Sequence variants of a minibinder and their predicted effects on binding

The target is an integron-associated effector binding protein domain-containing protein from Mycobacteriales.

Target sequence: MDFNVVDRPETLVAGTVLRSPALAVEGPRRAKVEEAWKRNLSRRLPGPPTTAYVDHAPEINSYLTHIVGYRCRSLDDLLPGDVLARVPGGRFARFIASGDNLGDTIVSIWRAVWDAEAAGRFVRSYTGDWEHYPDAHTAEVFVALADEPSDG

Starting binder sequence: GLTIEEIYAKVAEKLGFREKEGKKLPSPVFYYDTPKTTIYLVRDFDDEPDQDYIRALYDKHVQ

The predicted pose of the binder on its target:
Amino acid sequence: MDFNVVDRPETLVAGTVLRSPALAVEGPRRAKVEEAWKRNLSRRLPGPPTTAYVDHAPEINSYLTHIVGYRCRSLDDLLPGDVLARVPGGRFARFIASGDNLGDTIVSIWRAVWDAEAAGRFVRSYTGDWEHYPDAHTAEVFVALADEPSDG
Amino acid sequence: GLTIEEIYAKVAEKLGFREKEGKKLPSPVFYYDTPKTTIYLVRDFDDEPDQDYIRALYDKHVQ
């Protein structure tokens, strides 16, 4: 799976917060993600469906903060009972894929991210990652990259 | 054991929760900084995911 490097501004993501595992594909945690989407579908969200991963915790090799929610223009969009995170702007590896099952498509993207990282194709900053869903069959994932080494 | 309100208070003290002023928000919004970003939350949230998140912060930072 190919990726391209893009610059993105800060992204505000709010929603149902979960303690993030590195392995969102694990059965119990996948069920919690599905429950979060069911909660979101029961509400009138002020922005498009968006997921964020922030607050990296090396001790558990994951993020503490996994937000299943919506993109915000400002804090005014934050709904009662939700958590909002600022995903820092910067350089991202952009992955996009489509498939019959969106959940399986998202899993395949993250496997490709981990494979690309393990192969040394980029260095992640772990400042915050985010996903959005251009349509019901497509996921687009932005993985934060370390600043380019060296220009001074 | 501790109630969720007591756990919240201990997390808020440990992480240095601060109140965000202004705006047309329906409830008080609090925030705290991580090394890399800022996280905002509504204090009187009683949804199960928020309780799990607060308990995870307690387990990681207060415990």

All the structures and binding effects described here come from computation rather than measurement.

1. With Y40K, the binder's predicted hold on the target loosens sharply relative to the starting sequence. Y40, in the binder's second strand, lies against target L75, L84 and R86, and its backbone hydrogen-bonds to that of L84. The lysine variant cannot be placed reliably on the target. A likely reason is that a flexible, positive side chain covers two leucines poorly and is unwelcome beside an arginine. The starting sequence remains the parent sequence for the next round.

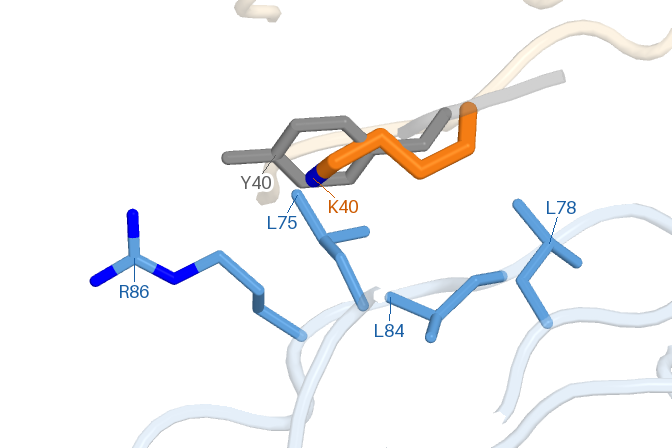
Y40K overlaid on the parent's pose, with the old side chain in gray, the new one in orange and target L75, L78, L84 and R86 in blue. The close-ups each come from a single predicted structure, whose polar contacts are dashed; the discussion ignores those that don't recur across predictions.

2. In the Y40Q variant, predicted recognition of the target is far poorer than in the parent sequence. Again no dependable binding mode emerges. Glutamine is uncharged, so charge repulsion cannot explain both results. The shared problem is more plausibly the loss of the broad ring covering target L75, L84 and R86. Y40 stays.

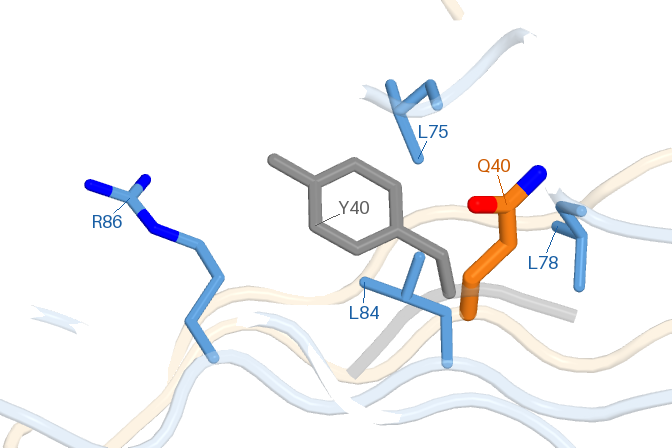
Y40Q overlaid on the parent's pose, beside target L75, L78, L84 and R86.

3. The K60E mutation is classed as strongly affinity-enhancing in the prediction. K60, in the binder's second helix, only grazes target E59. Glutamate instead rests against target R19 and forms a salt bridge with it, and binder Y53 picks up contact with R19 too. The charge reversal probably helps by giving this arginine an acidic partner in place of a nearby positive charge. K60E is carried forward.

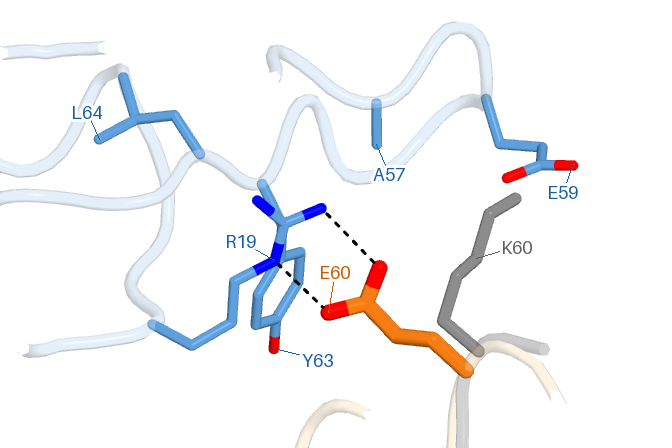
K60E with target R19, A57, E59, Y63 and L64.

4. Binding-wise, the V42Y variant is predicted to be improved. Valine, in the second strand, touches target L78 and P80. Tyrosine covers L79 as well and hydrogen-bonds to the backbone of L78, although the backbone pairing with target D82 drops out. Binder V29 also gains contact with L78. The larger ring seems to suit this nonpolar target loop, and V42Y joins the parent sequence.

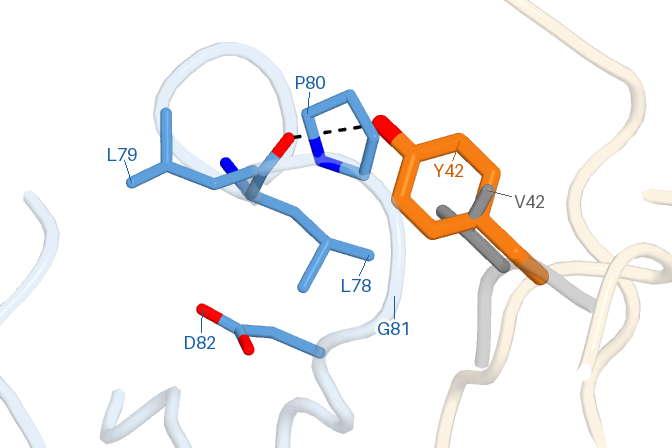
V42Y beside the target stretch from L78 to D82.

5. T37L/Y40V, compared with the parent sequence, is predicted to reduce affinity greatly. In the second strand, T37 contacts target V54 and P88 and hydrogen-bonds to the backbone of R86. Leucine has no hydroxyl for that bond and meets target D55 instead. V40 keeps the backbone pairing with target L84 and touches L75, L78 and L84, but no longer lies against R86. Among other shifts, binder K23 loses a salt bridge to target D76. Either mutation could be responsible, and neither is kept.

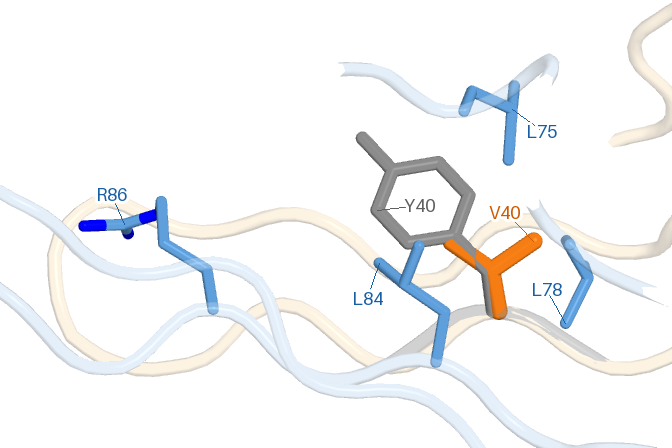
Y40V with target L75, L78, L84 and R86.

6. With K20M/L57E, the modelled grip on the target becomes much looser. In the parent, loop residue K20 leans on target L75, while L57 in the second helix makes only glancing contact with target R19. The variant has no trustworthy placement, and those modest contacts do not explain so large a drop. A charge at 57 might disturb the binder's own packing, but the two mutations are not separated here. Both are dropped.

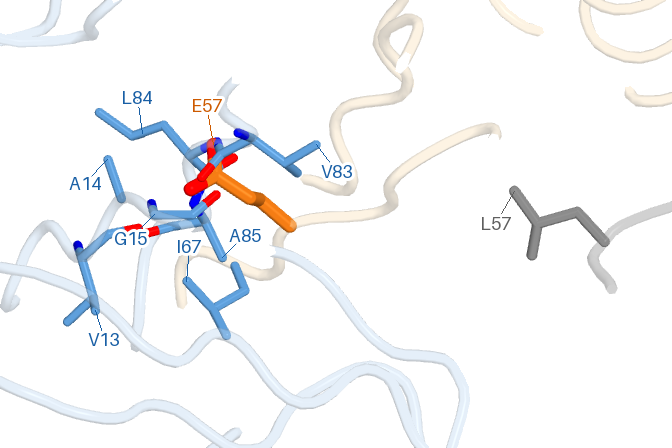
L57E overlaid on the parent's pose, with target V13, A14, G15, I67, V83, L84 and A85.

7. In the T37E variant, computed recognition of the target is far poorer than in the parent sequence. No convincing complex is obtained. Threonine is small enough to sit against target V54 and P88 while bonding to the R86 backbone. Glutamate is longer and, when charged, cannot donate a side-chain hydrogen bond, so it probably fits neither role. T37 is retained.

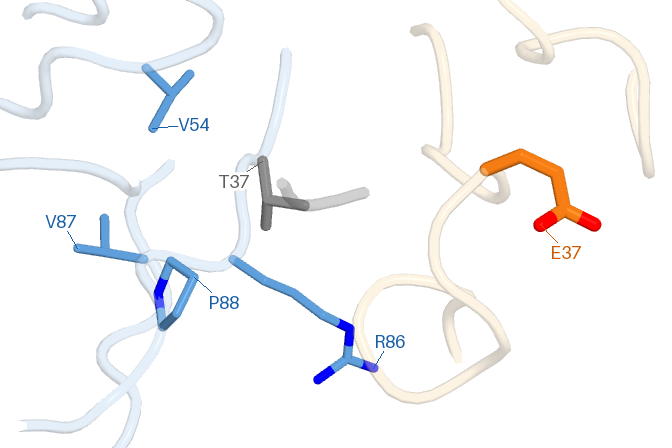
T37E overlaid on the parent's pose, near target V54, R86, V87 and P88.

8. For Y42L, the predicted classification is affinity-reducing. Leucine still touches target L78, L79 and P80, and its backbone pairs with G81 and D82. However, the hydrogen bond to L78 disappears, as do the contacts of binder P26 with target P80 and binder V29 with target L78. New contacts from binder L41 and Y53 to target V83 apparently do not compensate. With both valine and leucine behind tyrosine, this site seems to prefer a flat ring, and Y42 stays.

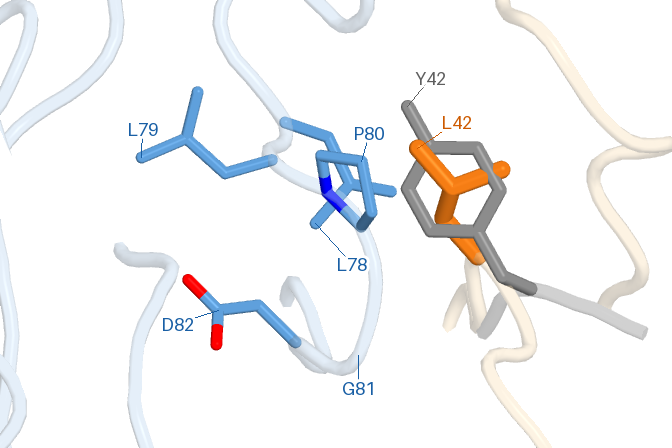
Y42L with target L78, L79, P80, G81 and D82.

9. In terms of predicted binding, the L25K variant is essentially unchanged. L25 sits in a binder loop and touches target D76. Lysine could in principle pair with that aspartate, but it makes no lasting contact with the target. The leucine contact therefore appears to contribute little. The parent sequence is left as it is.

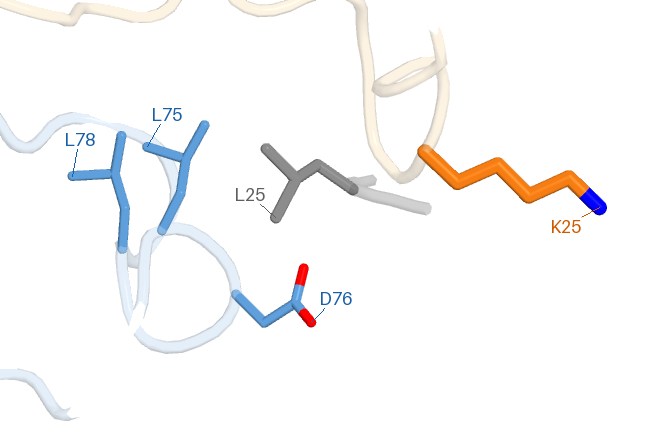
L25K near target L75, D76 and L78.

10. D50M, compared with the parent sequence, is predicted to roughly preserve affinity. D50, in the second helix, only skims target V17, G81 and V83. Methionine settles against V83, while binder Y53 gains contact with V83 and binder E60 with target Y63. The extra contacts bring no clear benefit, a reminder that touching more of the target need not improve a design. D50M is not adopted.

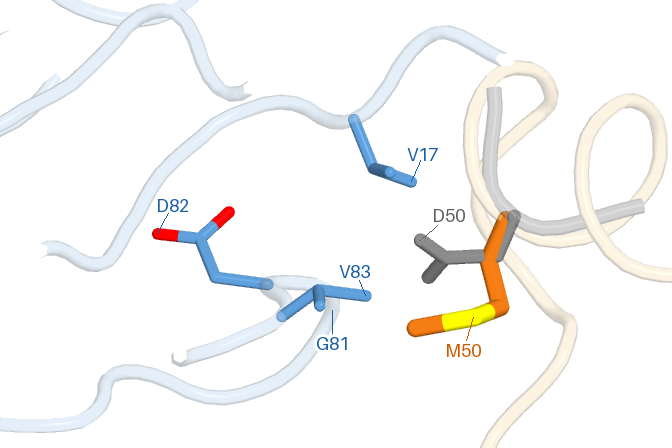
D50M with target V17, G81, D82 and V83.

11. With D47G, the binder's hold on the target is expected to loosen. D47, in the loop before the second helix, forms a salt bridge with target R39, whereas glycine keeps no stable contact. Losing the charge pair is the simplest explanation, though glycine may also make the loop more flexible and costlier to order. D47 remains.

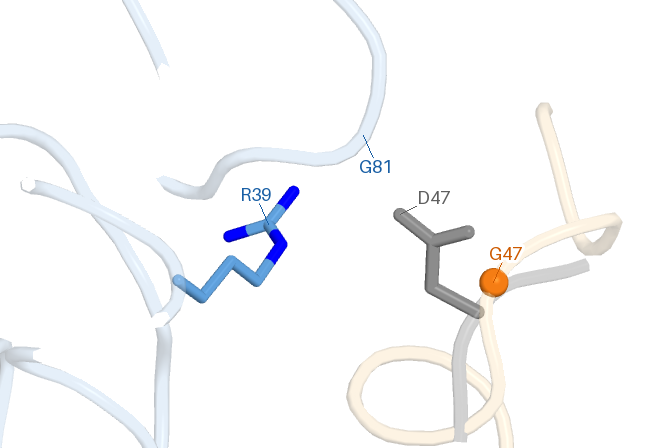
D47G with target R39 and G81.

12. In the Y53A variant, predicted recognition falls far below that of the parent sequence. From the second helix, Y53 lies across target V17, R19 and T65 and hydrogen-bonds to T65. The alanine variant finds no well-defined position on the target. A methyl group can supply neither the ring's surface nor its hydroxyl, which suggests that Y53 anchors this helix. The tyrosine is kept.

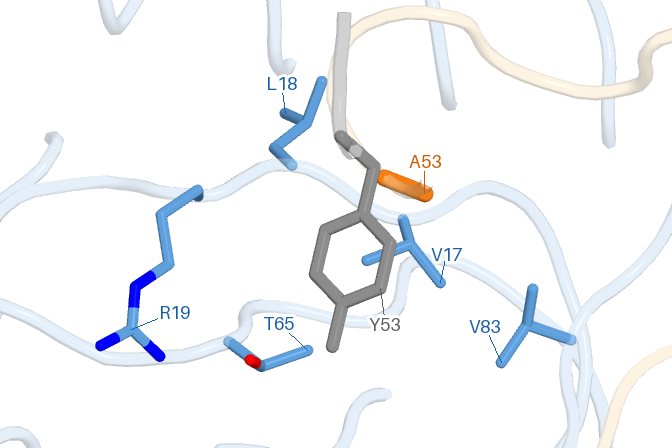
Y53A overlaid on the parent's pose, with target V17, L18, R19, T65 and V83.

13. The K20A/D50F double mutant is classed as affinity-enhancing by the computation. Alanine largely gives up the contact that K20 makes with target L75, while F50 rests on target G81, which aspartate hardly reaches. Glycine leaves its backbone exposed, so it can offer a ring a flat surface. Binder I39 gains contact with target D55, and binder L41 with target V83. Binder Y42 gains a backbone bond to G81 but loses its bond to target L78, and binder P26 leaves target P80. The gain cannot be assigned to either mutation alone, and both enter the parent sequence.

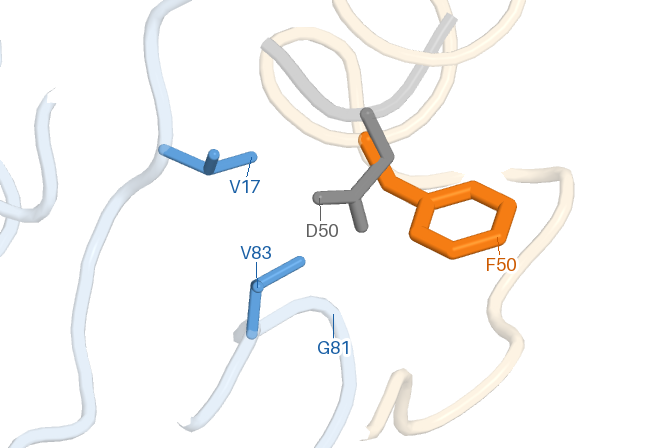
D50F with target V17, G81 and V83.

14. Binding-wise, the T38Q/Y42F variant is modelled as about unchanged. In the second strand, Q38 keeps threonine's backbone pairing with target R86 and adds a side-chain hydrogen bond to it. F42 reproduces tyrosine's contacts with target L78, L79 and P80 and its backbone bonds to G81 and D82. This suggests that the ring matters more than the hydroxyl in this parent, although the two mutations could offset each other. Neither is carried forward.

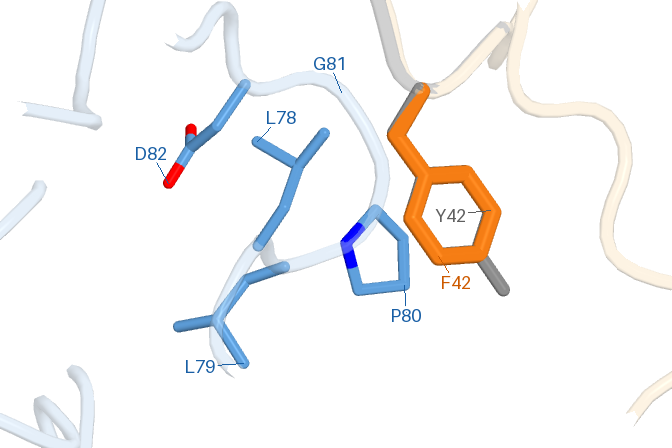
Y42F beside the target stretch from L78 to D82.

15. Y32K, compared with the parent sequence, is predicted to reduce affinity. Y32, in the first strand, only brushes target D55, and lysine forms a salt bridge with it. Binder L57 gains contact with target R19, while binder L41 loses target V83. The new charge pair is evidently not enough. Exposed salt bridges often yield little, and the tyrosine may support the binder's own fold, but the contacts do not settle the cause. Y32 stays.

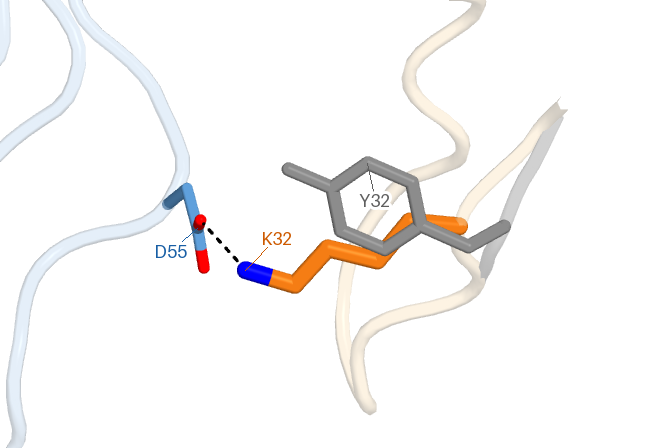
Y32K with target D55.

16. With K23Q/V29L, the predicted hold on the target is much the same. In a binder loop, K23 barely reaches target D76, whereas glutamine lies against target L75. In the first strand, V29 touches target L75 and L78, and leucine keeps only L78. Binder K24 adds a backbone hydrogen bond to D76. These look like small exchanges with no net benefit, so the parent sequence stands.

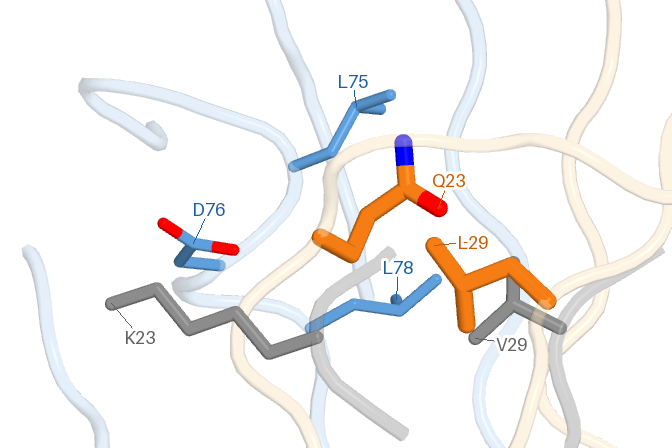
K23Q/V29L with target L75, D76 and L78.

The best design overall is the one from round 13, which carries K20A/V42Y/D50F/K60E relative to the start. It is predicted to bind far better than the starting sequence, and its interface is modelled with confidence.

Final binder sequence: GLTIEEIYAKVAEKLGFREAEGKKLPSPVFYYDTPKTTIYLYRDFDDEPFQDYIRALYDEHVQ

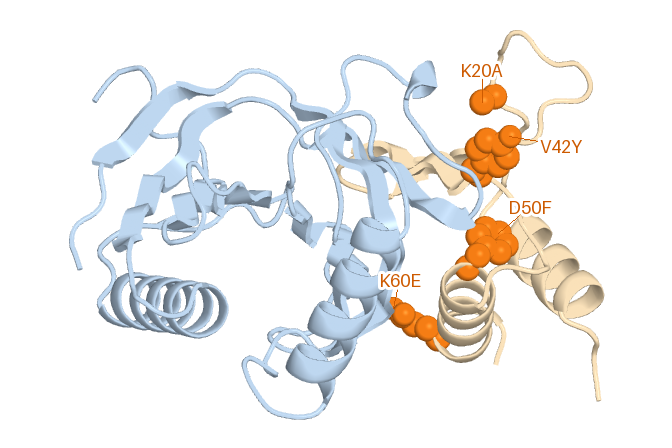
The whole final complex, with the target in pale blue, the binder in pale orange and the side chains that differ from the start as orange spheres.

The predictions favor a binder whose second strand pairs backbone to backbone with the target: T38 with target R86, Y40 with target L84, and Y42 with target G81 and D82. The side chains along that strand matter too. They favor a small hydrogen-bonding threonine at 37, tyrosine at 40 over target L75, L84 and R86, and an aromatic ring at 42 against target L78 to P80.

In and just before the binder's second helix, they favor Y53 spread over target V17, R19, T65 and V83, flanked by acidic residues that meet target arginines: D47 with R39, and E60 with R19. F50 against target G81 is favored together with A20, and the evidence covers only the pair.

The changes to avoid, on these predictions, are lysine or glutamine at binder position 40, glutamate at 37, smaller aliphatic residues at 42, cutting back Y53, and removing either acidic partner. Lysine at 32 and the combinations T37L/Y40V and K20M/L57E are also disfavored. Binder positions 23, 25, 29 and 38 appear more forgiving of the substitutions tried.